# Reading side-chain swaps in a minibinder against a Neisseriales protein

We start with a 64-residue minibinder that lays two helices across the strands and neighbouring loops of its target, a surface-adhesin protein E-like domain-containing protein from Neisseriales.

Target: MTRWSALAAALLAAPPALAADWLVYEAGEALELAIDRDAVWRENGLVHFVNQERFAERRYDKRYNVRYAIRRSEGWADCGRYRYQLVSSSYHSASGRTLYATLFPLQSYNRSWQPVYEGSVADAMLTRVCELGRSAPNKKSPTP

Starting design: EPEISRRQYRQVARYRLREILRDFREASEDGDSEEAREQLRAALRRFLEQARQFLGDGSSDFDF

The predicted pose of the binder on its target:
Amino acid sequence: MTRWSALAAALLAAPPALAADWLVYEAGEALELAIDRDAVWRENGLVHFVNQERFAERRYDKRYNVRYAIRRSEGWADCGRYRYQLVSSSYHSASGRTLYATLFPLQSYNRSWQPVYEGSVADAMLTRVCELGRSAPNKKSPTP
Amino acid sequence: EPEISRRQYRQVARYRLREILRDFREASEDGDSEEAREQLRAALRRFLEQARQFLGDGSSDFDF
């Protein structure tokens, strides 16, 4: 059994896969936007989220040399100050298979926070994230 | 003022890792090509290397 066969066996023995529950909050001819309702939780006064952009036409990202139909962005929303910070992006085929995934560097305070302009796509996203966050599970941080 | 903690950053990395592993499991079950599975392995390797770089001793931080 090769090392790759051992990795495959370990993956098959893993716990049941997480299921996504995509809530579409914007839909147009070229772009559909959704939030994964199963990935919304509160922690340390912030709301975790996963946003999905589904493009009708495949896009190309030259930084990563990837042609994709779906981009997912994961991060934390500060609903009190109406801003957000992305931690990770991933790029997927039309079937949802990961083609590329990256982490953004851990940033110093506030330099990574993105403001949200009224009427923007980010405004629509954060509105939905913060609505979902009000009833979402609260995950306690470990005590010191 | 709330900040993203190292723990919160690590949870995003864990969430993304679980998604990649799920994709790999599904690719195996669907009989996808070795090229598709190798692409998933490469994506996983790059992601873990970034996590190690950004979290310092970060490889141990992915012990689920």
């Amino acid at each position: 059994m090769t090392r790759w066969s051992a990795l495959a066996a370990a993956l098959l023995a893993a716990p049941p896969a997480l299921a996504a529950d995509w809530l579409v909050y914007e839909a147009g001819e070229a772009l559909e936007l959704a939030i994964d309702r199963d990935a919304v939780w509160r922690e340390n006064g912030l709301v975790h989220f996963v946003n999905q952009e589904r493009f009708a036409e495949r896009r190309y990202d030259k930084r990563y040399n990837v042609r994709y139909a779906i981009r997912r962005s994961e991060g934390w929303a500060d609903c009190g100050r109406y801003r957000y910070q992305l931690v990770s992006s991933s790029y997927h085929s039309a079937s949802g298979r990961t083609l590329y995934a990256t982490l953004f560097p851990l940033q110093s305070y506030n330099r990574s926070w993105q403001p949200v302009y009224e009427g923007s796509v980010a405004d629509a996203m954060l509105t939905r994230v913060c609505e979902l966050g009000r009833s979402a599970p609260n995950k306690k941080s470990p005590t010191p | 003022e709330p900040e993203i903690s190292r723990r919160q950053y690590r949870q995003v990395a864990r969430y993304r890792l679980r998604e990649i592993l799920r994709d790999f499991r599904e690719a195996s079950e669907d009989g996808d090509s070795e090229e598709a599975r190798e692409q998933l392995r490469a994506a996983l390797r790059r992601f873990l290397e970034q996590a190690r770089q950004f979290l310092g001793d970060g490889s141990s931080d992915f012990d689920f």

The binder's first helix crosses target Glu43, Glu74, Trp76 and Val87, while its second follows the target from Arg97 to Pro105. All structures here are computed, so every effect on binding is a prediction rather than a measurement.

## Design 1: Q8M, R16H, R22M, F54M

How would these swaps change the binder's predicted engagement with the target?

Result: They weaken it greatly. In the first helix, His16 trades a salt bridge with target Glu74 for hydrogen bonds, while Met8 and Met22 lose hydrogen bonds to the target backbone. In the second, Met54 keeps target Pro105 but loses Leu103 and Phe104. The start remains the running best.

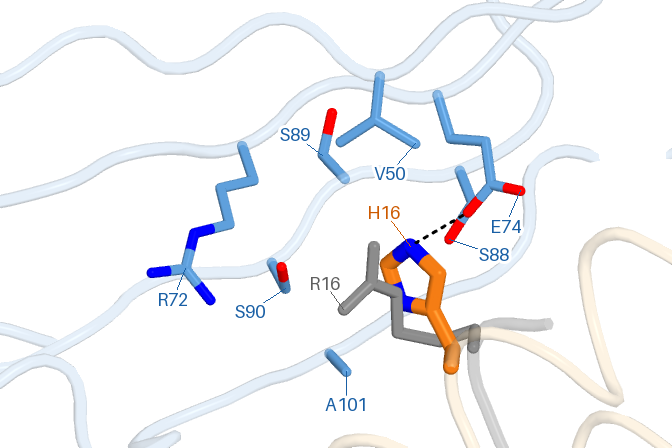
R16H near target Arg72, Glu74 and Ser88, with the old side chain gray, the new one orange and target residues blue. The close-ups each come from a single predicted structure, whose polar contacts are dashed; the text goes by what most predictions agree on, which may be fewer bonds.

## Design 2: Q8L, F54Y

Rank Q8L with F54Y against the running best: which is predicted to bind more strongly?

Result: The variant appears stronger and becomes the running best. Leu8 gives up glutamine's hydrogen bond to target Glu43, still packs against Glu43 and Trp76, and gains a backbone hydrogen bond to Trp76. A nonpolar side chain plausibly suits that tryptophan. Tyr54 keeps a ring against target Leu103 and Pro105.

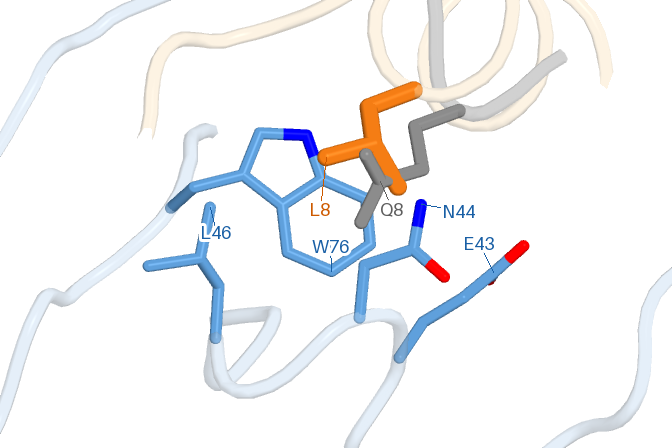
Q8L beside target Glu43, Leu46 and Trp76.

## Design 3: S5Y, Q11H

Can you tell me whether S5Y with Q11H makes a weaker binder?

Result: Yes, a far weaker one in the model. Tyr5 reaches target Gln85 and Tyr109, where serine had no steady partner. His11 keeps the hydrogen bond to target Glu43 but loses the packing. The binder shifts, and its Ile4 leaves target Trp76 and Gln85, perhaps displaced by the bulky tyrosine.

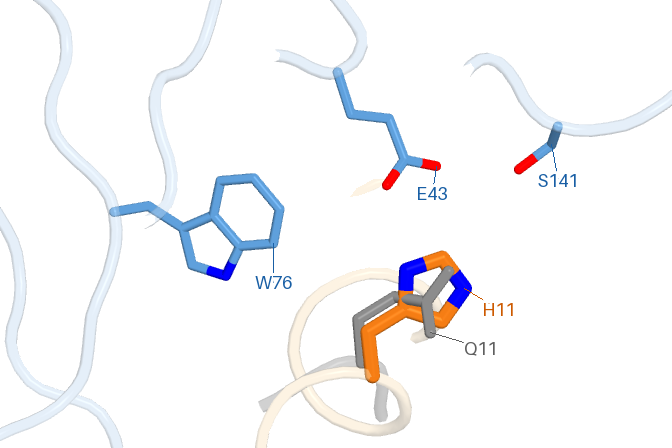
Q11H near target Glu43 and Trp76.

## Design 4: L8V, Y54F

Does L8V with Y54F retain, exceed or fall short of the running best's predicted binding?

Result: It falls far short, and the model cannot place the binder reliably. Valine may be too short to replace leucine against target Trp76, though Y54F could contribute.

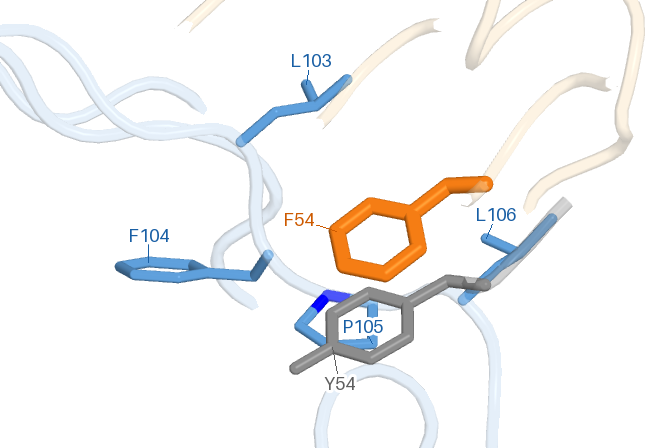
Y54F by target Leu103, Phe104 and Pro105.

## Design 5: I20L, Y54F

Do I20L and Y54F reduce the binder's predicted affinity?

Result: Yes, they reduce it. Leu20, in the first helix, packs against target Thr98 and Ala101, which isoleucine only grazed. Phe54 adds target Phe104 to its partners. These added contacts do not explain the loss.

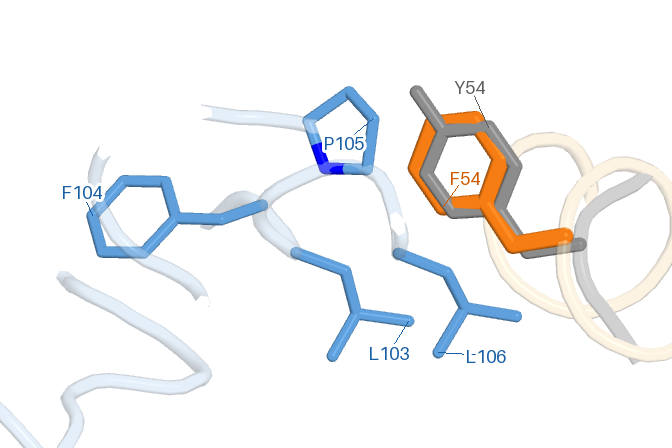
Y54F against the target stretch from Leu103 to Leu106.

## Design 6: R7Q, R16K, L40K, A51P

What would these swaps do to predicted engagement?

Result: They weaken it sharply, leaving no dependable pose. Gln7 cannot keep arginine's salt bridge to target Glu43, and Lys16 shortens the partner of target Glu74. Lys40 puts positive charge where leucine met target Arg97, and Pro51 may disrupt the second helix.

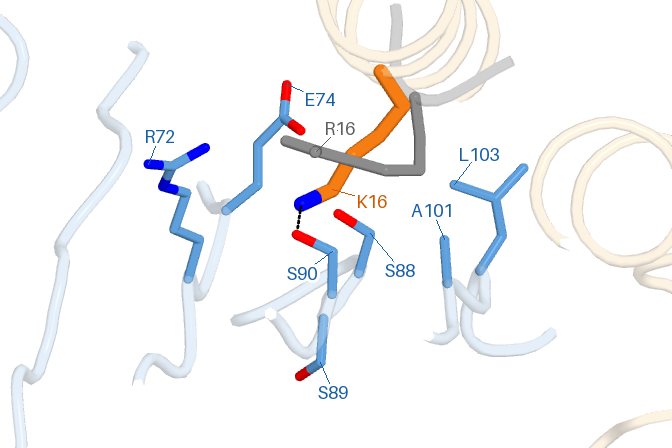
R16K near target Arg72 and Glu74.

## Design 7: E1R, L55N

Which should bind more strongly, E1R with L55N or the running best?

Result: The running best, by a wide predicted margin. Reversing the charge at the binder's tip removes salt bridges to target Arg81 and Arg83. Asn55, in the second helix, loses leucine's light touch on target Leu106.

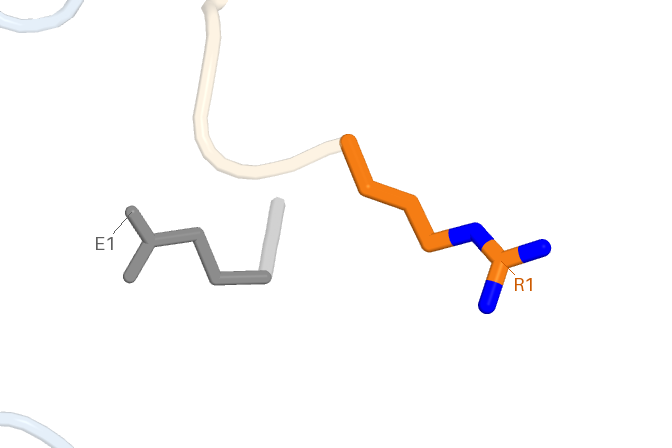
E1R, with the old binder laid onto the new pose and no target residue close enough to draw.

## Design 8: A43P, R46I, Q50N, A51S

Would you expect these second-helix swaps to make a weaker binder?

Result: Yes, the prediction is much weaker. The shorter Asn50 loses glutamine's hydrogen bonds to target Thr102 and the Leu103 backbone. Ile46 still meets target Tyr100, and Ser51 packs against Leu103. Pro43 contacts target Leu99 but may strain its own helix.

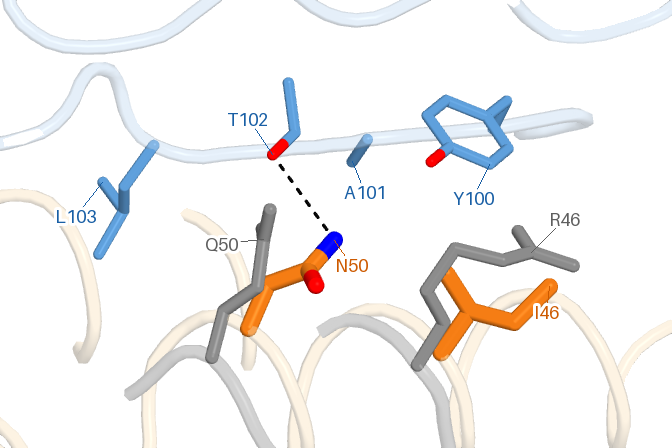
Q50N and R46I along target Tyr100, Thr102 and Leu103.

## Design 9: L8Q, Q11H

Determine whether L8Q with Q11H retains, exceeds or falls short of the running best.

Result: Its predicted binding falls short. Gln8 regains its hydrogen bond to the backbone of target Glu43 but loses the one to Trp76. His11 again bonds to Glu43 without packing against it. Both designs containing His11 fare poorly, but neither isolates it.

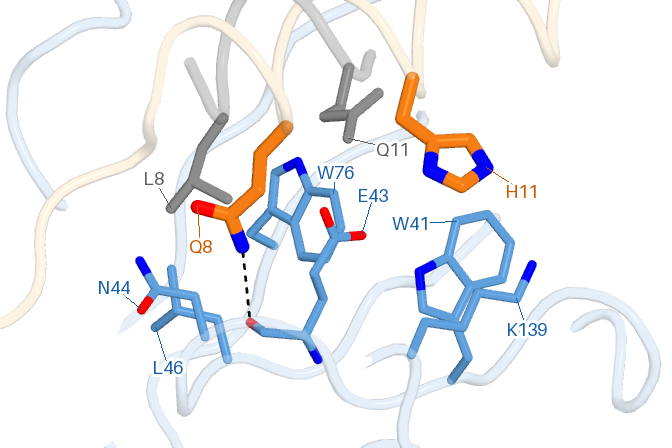
L8Q and Q11H near target Glu43 and Trp76.

## Design 10: Y9F, Q11R, D23E, F47V

Do these swaps reduce predicted affinity?

Result: No, they raise it, giving a new running best in a shifted pose. Arg11 turns a hydrogen bond with target Glu43 into a salt bridge and lies against Trp41 and Trp76, a natural setting for arginine's flat, charged end. The longer Glu23 keeps its hydrogen bonds to target Thr98 and adds packing there and on Arg97.

Phe9 loses its hydrogen bond to the target backbone but keeps its nonpolar partners. The smaller Val47 leaves target Thr102 while holding Ala101 and Leu103. The credit belongs to the group.

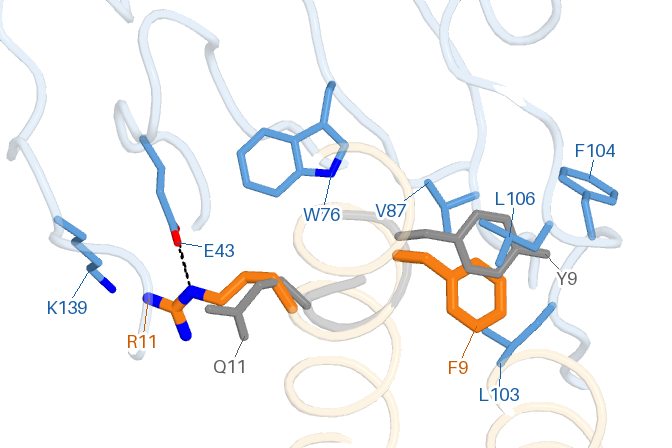
Y9F and Q11R among target Glu43, Trp76, Val87 and Leu103.

## Design 11: Y15A, E19R, E23D, Q50K

How would this set change predicted engagement?

Result: It weakens engagement. Ala15 gives up the ring that lay against target Ala39, Trp41, His48 and Glu74. Asp23 loses packing on the target's Arg97 and Thr98, and Lys50 loses glutamine's hydrogen bonds. A new salt bridge from Arg19 to target Glu74 apparently cannot compensate.

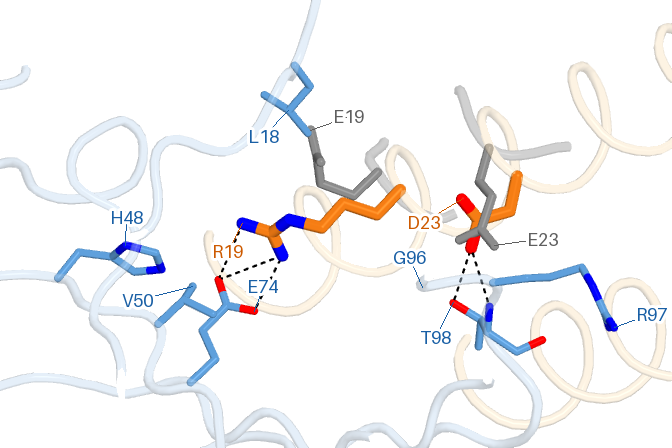
E23D and E19R with target Glu74, Arg97 and Thr98.

## Design 12: R11K, V12M

Rank R11K with V12M against the running best: which binds more strongly in the model?

Result: The running best, by far. Lys11 keeps the salt bridge to target Glu43 but loses both tryptophans, suggesting that shape matters alongside charge. Met12 keeps target Trp76 and Val87 but loses Glu74, and may crowd a spot that valine fits.

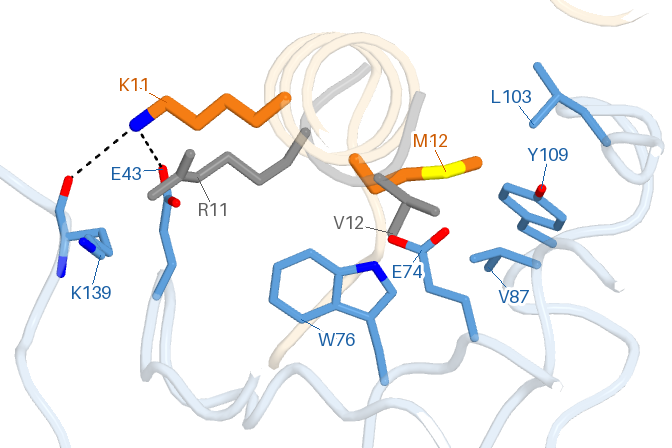
R11K and V12M near target Glu43, Trp76 and Val87.

## Design 13: R7F, E29L

Might R7F with E29L make a weaker binder?

Result: Not weaker, just about equivalent in the prediction, so the running best stays. Arg7 now only brushes target Ser141. Phe7 packs there and against Glu43 and Asn44, without evident benefit. Position 29, further along the first helix, has no steady partner either way.

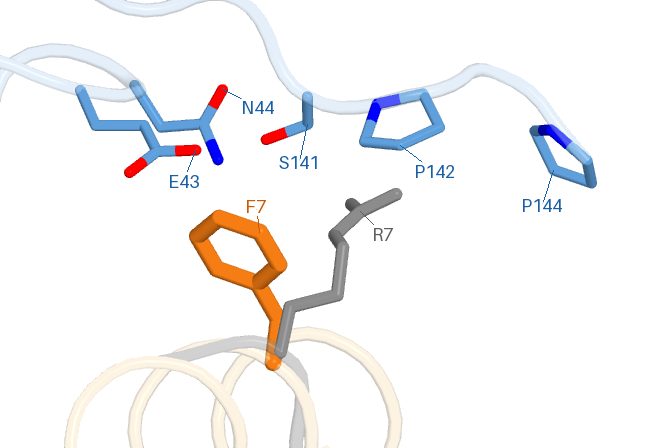
R7F beside target Glu43, Asn44 and Ser141.

## Design 14: E26Q, L40V

Does E26Q with L40V retain, exceed or fall short of the running best's predicted binding?

Result: It roughly retains it, and the swaps are not kept. Position 26 makes no lasting contact before or after. Val40 exchanges target Thr98 for Arg97, so this loop seems to tolerate a smaller nonpolar neighbour.

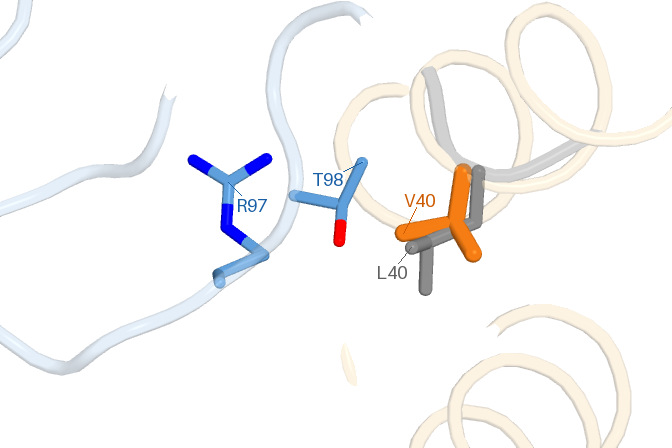
L40V beside target Arg97 and Thr98.

## Design 15: F9Y, R22K, L40F, A51L

Do these swaps lower the expected affinity?

Result: Yes, they lower it. Tyr9 restores the hydrogen bond to the backbone of target Phe104, and Phe40 adds Arg97. Lys22 loses a faint contact with target Leu18, while Leu51, like alanine, only skims Leu103. The contacts offer no clear cause.

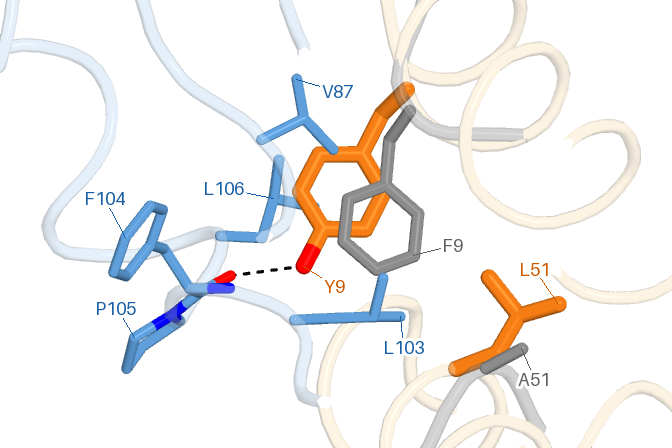
F9Y and A51L near target Val87, Leu103 and Phe104.

## Design 16: F9L, I20T, E26M, A36R

How would these swaps alter predicted engagement?

Result: They weaken it greatly, and no trustworthy pose emerges. Leu9 removes the ring from target Val87, Leu103 and Leu106. Arg36 replaces a second-helix alanine touching target Arg97, possibly causing repulsion. Positions 20 and 26 had little or no contact to lose.

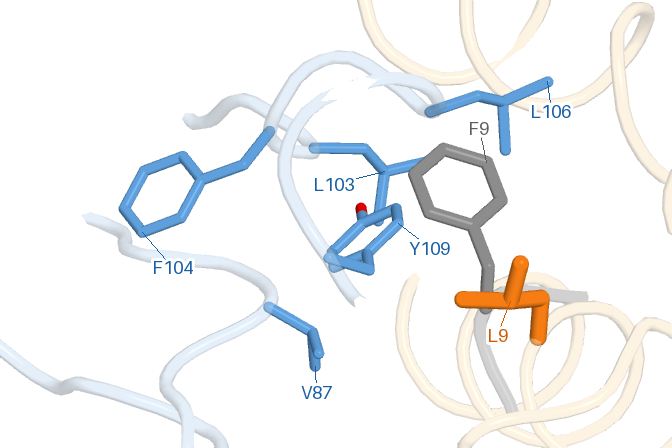
F9L among target Val87, Leu103 and Leu106.

## Design 17: E1Y, A13G, E29D, R46A

Which is predicted to bind more strongly, this variant or the running best?

Result: The running best, by a large margin, and the variant's placement is uncertain. Ala46 cannot supply arginine's hydrogen bond and packing with target Tyr100, and Gly13 may loosen the first helix. Positions 1 and 29 contributed little or no contact beforehand.

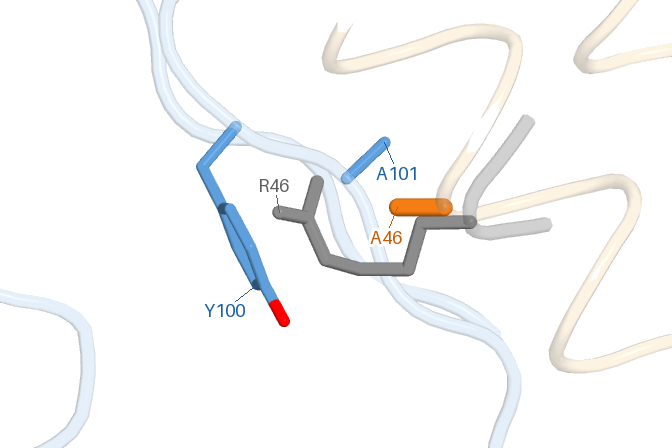
R46A near target Tyr100 and Ala101.

## What this target wants

Design 10 is the overall best, predicted to bind far better than the start, with a confidently modelled interface. It carries Q8L, Y9F, Q11R, D23E, F47V and F54Y.

Final design: EPEISRRLFRRVARYRLREILREFREASEDGDSEEAREQLRAALRRVLEQARQYLGDGSSDFDF

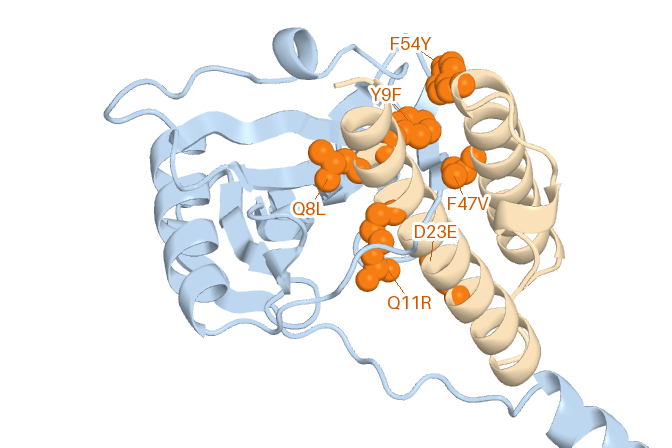
The final complex, with the target pale blue, the binder pale orange and side chains that differ from the start as orange spheres.

Because the swaps come in groups, preferences at single positions are inferences. On the first helix, the predictions favor Leu8 and a compact Val12 against target Trp76, with aromatic rings at 9, over target Val87 and Leu103, and at 15, by target Trp41. They favor arginines at 11 and 16, facing target Glu43 and Glu74, and Glu23 bonding to target Thr98.

On the second helix, they favor Arg46 against target Tyr100, a nonpolar residue at 47, Gln50 bonding to target Thr102 and Leu103, and Tyr54 against target Pro105. Positions 7, 26 and 29 look more forgiving.

The predictions argue against trimming the anchoring side chains, putting proline or glycine inside the helices, and placing positive charge beside target arginines. Extra contacts alone do not ensure stronger predicted binding.